# Side-chain replacements in a minibinder against a DUF1858 protein

The target is a bacterial DUF1858 domain-containing protein. Its site is a largely hydrophobic patch of helices and loops, bordered by polar and charged residues.

Target sequence: MIQIITANKQETTPVPNNEYNITKDTHIGGLLKEYPYLKDFLISLSPKFEKLNSPFFKTMAGVATLEMISARGGFQVLDLIDKIVEEINRKQG

The starting binder, 84 residues long: SEELSEEEIKKYEKKFKEMEKKHPKMAKAIRKVVKRIRELYKKSKKKRKIAEEMLNEMVDFFEDFFDKEMLKALVAAIKRELQQ

Backbone model:
């Protein structure tokens, strides 16, 4: 009975990122286009994210993933996604 | 110490081109960064500082994804292009 529940692969999804489809492979440029307020939010989490304003990051935004961005900021990618989802929920709720 | 021989640079350039075939969007973005660095490098002494900062940001950004020899080869190839 309990094992039937655990056999459902959908129950192992660790975060509600299905709601926004935000994953480790999400590109930062697309994310910031959809949720512009996230740039200042990310900078508030770490001064390392101030470089999102740099010419380098403007060029890389279309290919830089959250996995790559989290590594630069010193975050585990799933932890960064959780914080992003929480902020979107706060702003939209 | 950090300088690579001409033969080593060519070896790492081949490695970089193999990576470009696997990740064409990333290669395109890197080439755009290099083009911008080259443009800034040619304009003025002040713009060269910005170009050097962009190069350092690229190295820092890719530190987690390229090994140190690939990063050195990338930097050496870019610096050689800038001197042409």
């Amino acid at each position: 009975m309990i094992q039937i529940i655990t056999a459902n692969k959908q129950e192992t999804t660790p975060v509600p990122n299905n709601e926004y489809n935000i994953t480790k492979d999400t590109h930062i440029g697309g994310l910031l286009k959809e949720y512009p307020y996230l740039k200042d939010f990310l900078i508030s989490l770490s001064p390392k994210f101030e470089k999102l304003n740099s010419p380098f990051f403007k060029t890389m935004a279309g290919v830089a993933t959250l996995e790559m961005i989290s590594a630069r900021g010193g975050f585990q990618v799933l932890d960064l996604i959780d914080k992003i989802v929480e902020e979107i929920n706060r702003k939209q709720g | 110490s950090e300088e690579l021989s001409e033969e080593e640079i060519k070896k790492y350039e081949k490695k970089f081109k193999e990576m470009e075939k696997k990740h064409p969007k990333m290669a395109k973005a890197i080439r755009k960064v290099v083009k911008r660095i080259r443009e800034l490098y040619k304009k003025s002494k002040k713009k060269r500082k910005i170009a050097e900062e962009m190069l350092n940001e690229m190295v820092d950004f890719f530190e987690d994804f390229f090994d140190k020899e690939m990063l050195k080869a990338l930097v050496a190839a870019i610096k050689r292009e800038l001197q042409q």

Every statement about binding here rests on computed structures and outcomes, with no experiment behind it. Each mutant is built from and compared with the best design so far, called the reference. All replacements are in the binder.

## Mutant 1: K25F, E57Y

Binder Lys25 touches target Val63, while binder Glu57 lies against target Lys51 and Phe56 and hydrogen-bonds to Ser54. How do aromatic rings fare instead?

Result: Predicted affinity is lower. Phe25 only grazes the target, and Tyr57 keeps target Phe56 but loses Lys51 and Ser54. The missing hydrogen bond may contribute, though neighbouring contacts also shift.

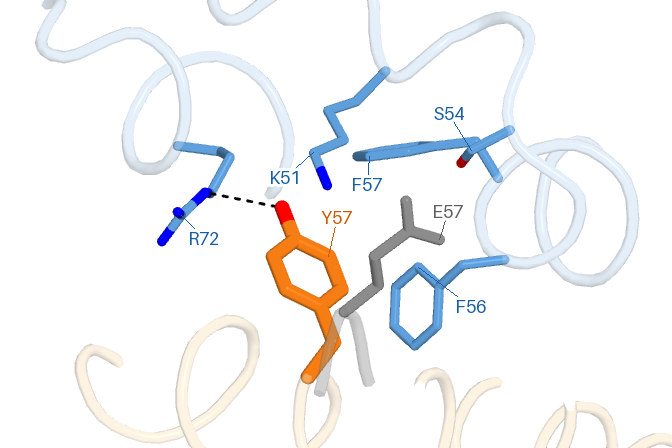
E57Y near target Lys51, Ser54 and Phe56, with the old side chain gray, the new one orange and target residues blue. Here and below, any dashes link polar atoms that lie close in one sampled model; the text counts only contacts that most of the models share.

## Mutant 2: M26N, A29L, F61E, F65L

Binder Met26 and Ala29 touch target Met60 and Val63. Binder Met26, Phe61 and Phe65 meet target Met68, and Phe61 also reaches target Phe56, Phe57 and Arg72. What follows from replacing all four?

Result: The mutant is predicted to bind far more weakly and cannot be placed reliably. Putting polar and charged groups against a hydrophobic surface is a plausible cause.

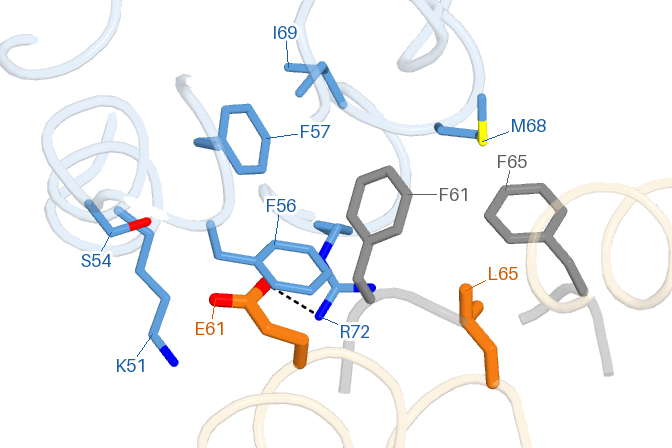
F61E and F65L near target Phe56, Met68 and Arg72.

## Mutant 3: E20L, K28R, A29V, D60E

Binder Glu20 and Lys28 make no lasting contact, Ala29 touches target Met60 and Val63, and binder Asp60 grazes target Arg72. What does this combination do?

Result: Predicted affinity is higher, and this becomes the reference. Val29 additionally reaches target Ala64 and Met68, binder Arg28 meets target Val63, and binder Leu20 stays clear. Binder Glu60 and Lys25 form salt bridges with target Arg72 and Asp25, respectively. Fuller packing and charge pairing probably help, but no replacement can be credited alone.

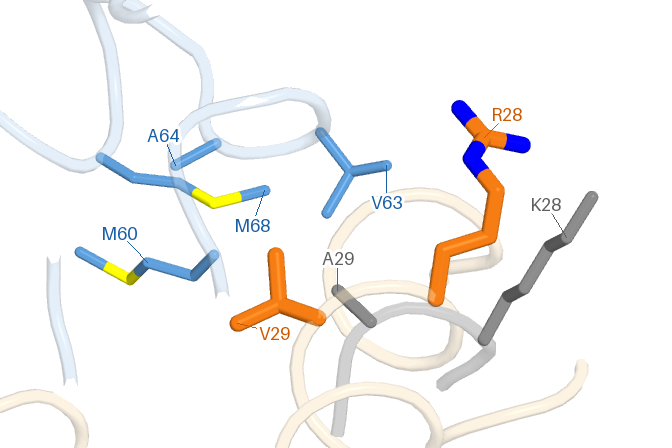
A29V and K28R near target Met60, Val63, Ala64 and Met68, with the old binder laid onto the new pose.

## Mutant 4: I78T

Binder Ile78, in helix 4, has no stable target contact. Does a smaller, polar residue matter there?

Result: This mutant is predicted to bind more tightly and becomes the reference. Thr78 also stays off the target, while binder Phe65 regains contact with target Met68. The effect may be indirect.

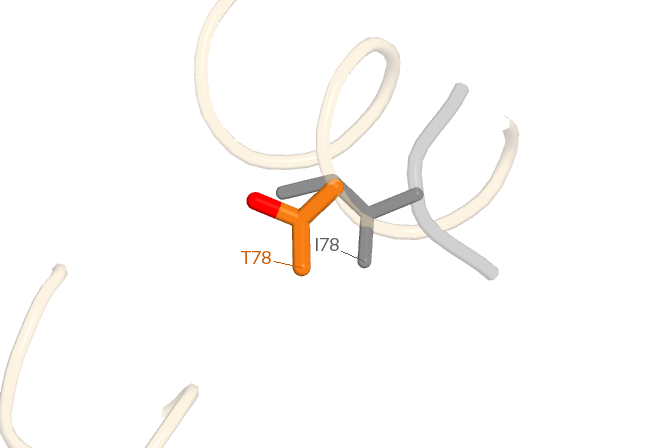
I78T, with no target residue close enough to draw.

## Mutant 5: I9L

Binder Ile9 lies in helix 1, outside the interface. What does its isomer do?

Result: Predicted affinity is about the same, so the reference stands. Leu9 likewise makes no lasting contact.

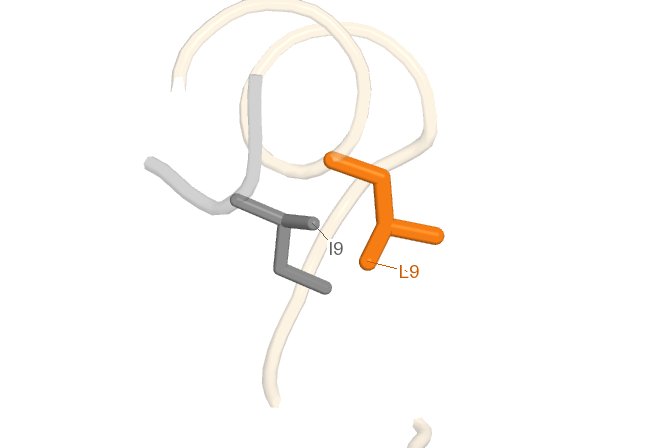
I9L, with no target residue nearby.

## Mutant 6: M58W, F61Y

In helix 3, binder Met58 and Phe61 rest against target Phe56, and Phe61 also touches target Met60, Met68, Ile69 and Arg72. How are larger side chains received?

Result: Predicted affinity is far lower, with no dependable binding geometry. Tryptophan may crowd the interface, or tyrosine may bury an unpaired hydroxyl.

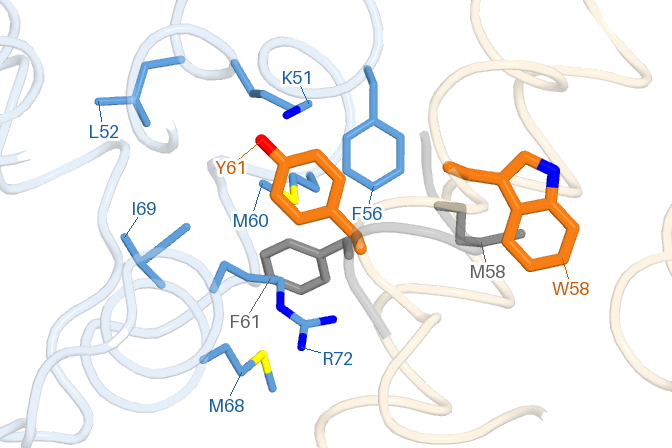
F61Y and M58W near target Phe56, Met60 and Met68.

## Mutant 7: K25V, R36H, M54A, E57L

Binder Lys25 pairs with target Asp25, near target Lys24. Binder Arg36 and Met54 touch target Thr59, and Met54 also covers target Pro55 and Phe56. Binder Glu57 engages target Ser54 and Phe56. What happens when all four change?

Result: The mutant is predicted to bind much more weakly, and its placement is uncertain. Removing a salt bridge, a hydrogen bond and hydrophobic bulk together could explain this.

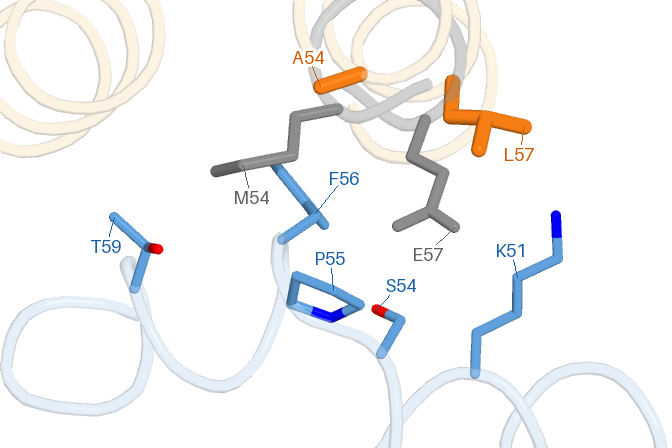
E57L and M54A near target Ser54, Pro55 and Phe56, with the mutant laid onto the earlier design's pose.

## Mutant 8: K32V, K49R

Binder Lys32, in helix 2, lies against target Thr59 and Val63, while binder Lys49 has no persistent contact. How does this pair fare?

Result: Predicted affinity is higher, making this the reference. Val32 keeps the same partners, and Arg49 stays off the target. A compact nonpolar group may suit the target's methyl groups better than lysine, though the contacts do not settle which replacement helps.

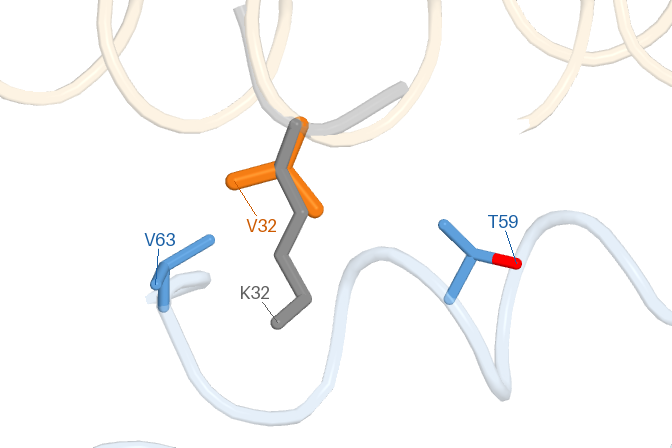
K32V near target Thr59 and Val63.

## Mutant 9: V29M

Binder Val29, in helix 2, sits among target Met60, Val63, Ala64 and Met68. What does a longer, flexible side chain do?

Result: Predicted affinity is much lower. Met29 touches the same residues, so contacts alone do not explain the drop. The space may be too small to hold methionine comfortably.

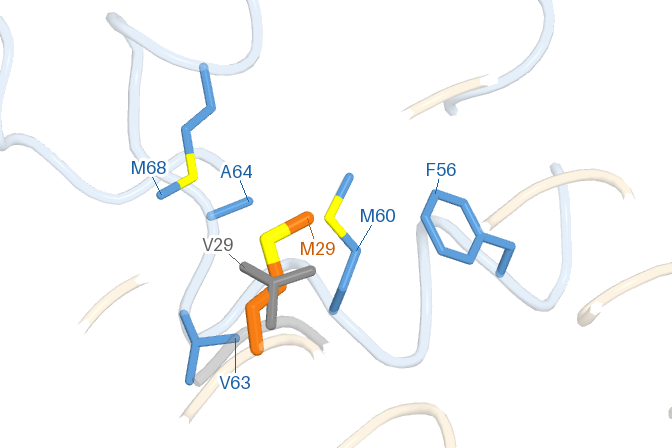
V29M near target Met60, Val63, Ala64 and Met68.

## Mutant 10: V32A, E57A

Binder Val32 touches target Thr59 and Val63, and binder Glu57 engages target Ser54 and Phe56. What if both become alanine?

Result: Far weaker binding is predicted. Ala32 hardly reaches its partners, Ala57 keeps target Phe56 but loses the hydrogen bond, and binder Arg28 leaves target Val63. Alanine is probably too short at one or both positions.

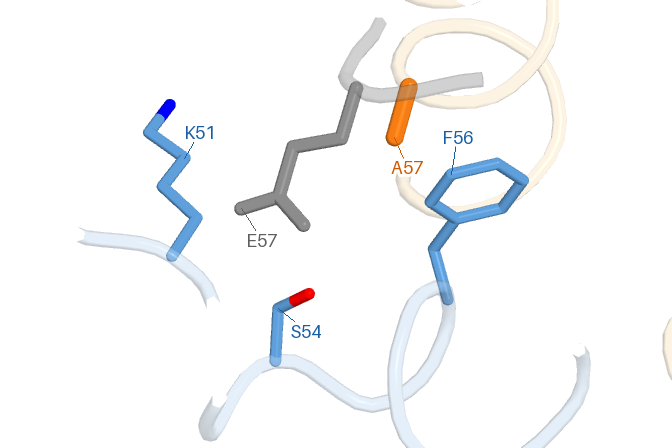
E57A near target Lys51, Ser54 and Phe56.

## Mutant 11: R28E, I50L, M54N, E57Q

Binder Arg28 touches target Val63, and binder Ile50 touches target Pro55. Binder Met54 covers target Pro55, Phe56 and Thr59, while binder Glu57 engages target Ser54 and Phe56. How does this set compare?

Result: Predicted affinity is far lower. Glu28 and Gln57 keep their packing, but the hydrogen bond to target Ser54 disappears, Leu50 loses contact and Asn54 only skims the surface. Poorer coverage around target Pro55 and Phe56 likely contributes.

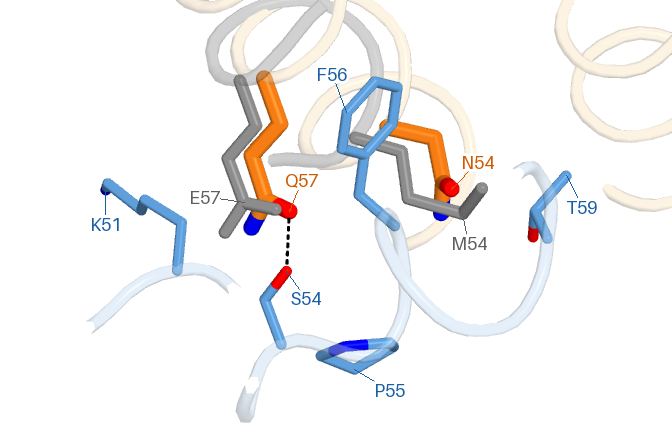
E57Q and M54N near target Ser54, Pro55, Phe56 and Thr59.

## Mutant 12: K21Q

Binder Lys21, in helix 1, makes no sustained target contact. Does its charge matter?

Result: Predicted affinity is essentially unchanged, and the reference stays. Gln21 also lies outside the interface.

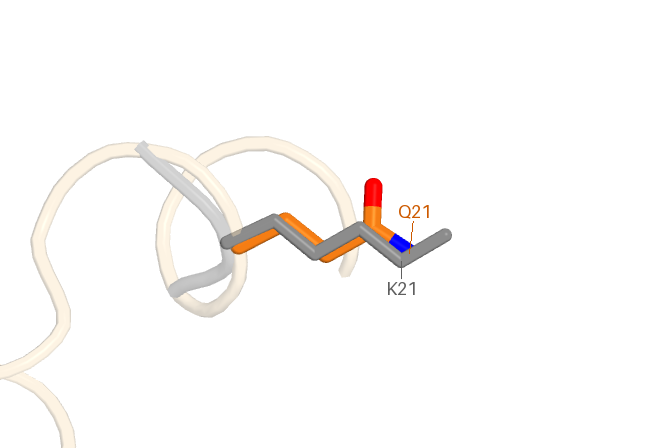
K21Q, with no target residue within drawing range.

## Mutant 13: F61L

Binder Phe61 nestles against target Phe56, Met60, Met68 and Arg72. How does leucine compare?

Result: The mutant is predicted to bind more weakly. Leu61 keeps those partners, but binder Asp64 loses its salt bridge with target Arg72. The ring may fill the space better and help position that arginine.

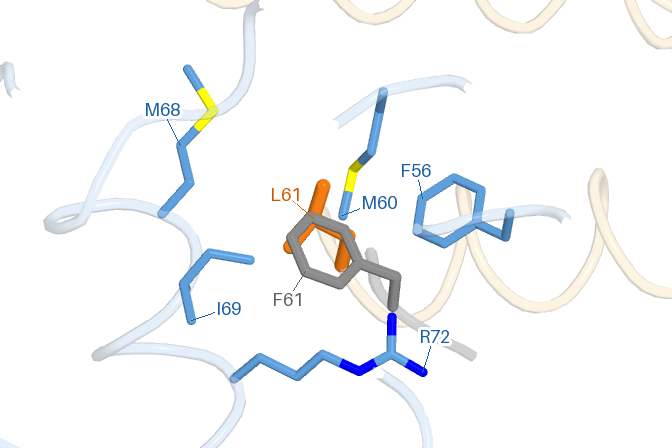
F61L near target Phe56, Met60, Met68 and Arg72.

## Mutant 14: V29Y

Binder Val29 contacts target Met60, Val63, Ala64 and Met68. What does an aromatic ring do here?

Result: Predicted affinity is much lower, and no trustworthy arrangement of the complex emerges. Together with V29M, this suggests a size limit.

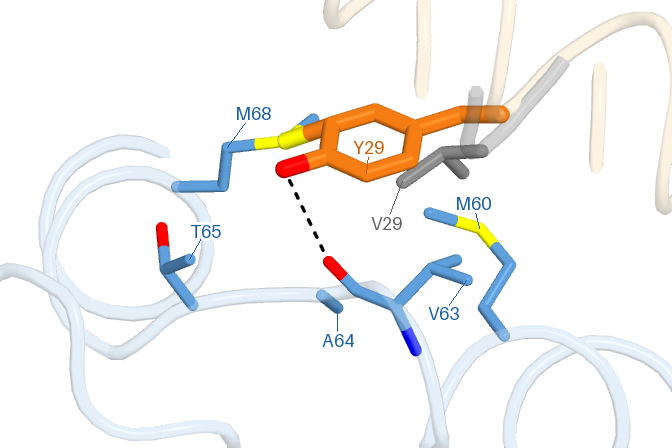
V29Y near target Met60, Val63, Ala64 and Met68.

## Mutant 15: R28G, V33I, M54T, E60R

Binder Arg28 touches target Val63, and binder Val33 touches target Phe56 and Met60. Binder Met54 covers target Pro55, Phe56 and Thr59, while binder Glu60 makes a backbone hydrogen bond to target Arg72. What is the combined effect?

Result: This mutant is predicted to bind far more weakly. Ile33 keeps its partners, but Gly28 loses contact, and Thr54 and Arg60 merely brush the target. Binder Ile50 leaves target Pro55, and the hydrogen bond to target Ser54 goes. Lost packing and repulsion from target Arg72 may both contribute.

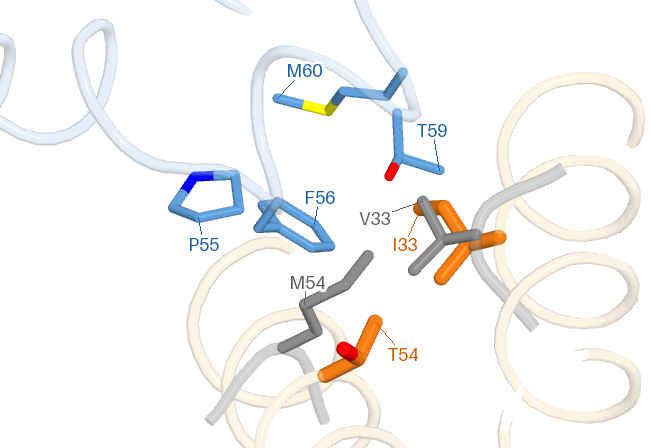
V33I and M54T near target Pro55, Phe56, Thr59 and Met60.

## Mutant 16: F65Y

Binder Phe65, in helix 3, rests on target Met68 and Ala71. What does an added hydroxyl do?

Result: Predicted affinity is lower. Tyr65 trades that packing for a hydrogen bond to the backbone of target Met68, which probably fails to repay the lost contact and the cost of stripping water from the hydroxyl.

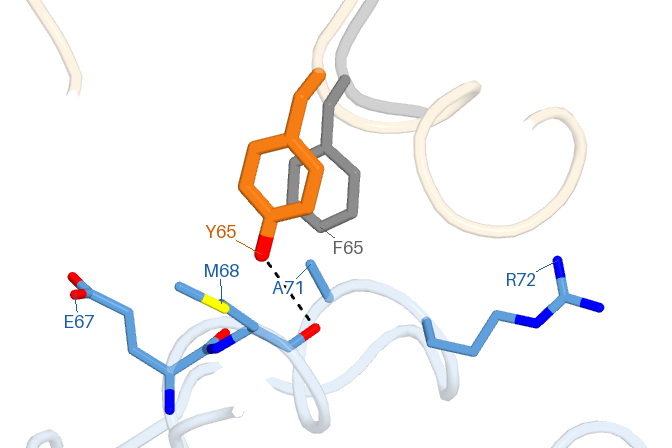
F65Y near target Met68 and Ala71.

## The final design and the target's preferences

The best design is mutant 8, carrying E20L, K28R, A29V, K32V, K49R, D60E and I78T. Its modelled interface is confident, and its predicted affinity is far higher than the starting binder's.

Final sequence: SEELSEEEIKKYEKKFKEMLKKHPKMARVIRVVVKRIRELYKKSKKKRRIAEEMLNEMVEFFEDFFDKEMLKALVAATKRELQQ

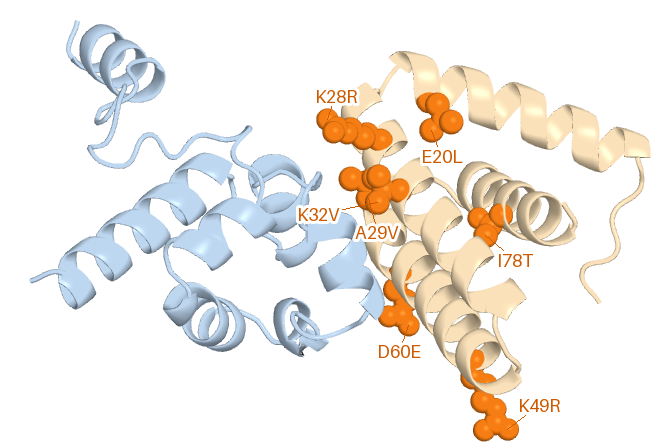
The final complex, with the target pale blue, the binder pale orange and side chains that differ from the start as orange spheres.

The predictions favor a hydrophobic face on binder helices 2 and 3, covering target Phe56, Met60, Val63 and Met68. Single replacements give the clearest support for compact valine at binder position 29 and phenylalanine at 61 and 65. Combined replacements suggest keeping binder Val32, Met54 and Met58. At the rim, the favored design pairs binder Glu57 with target Ser54, binder Lys25 with target Asp25, and binder Glu60 and Asp64 with target Arg72.

The predictions disfavor bulk at binder position 29, leucine at 61 and tyrosine at 65. Shortening Met54 or replacing Glu57 also looks best avoided, although those changes appear only alongside others.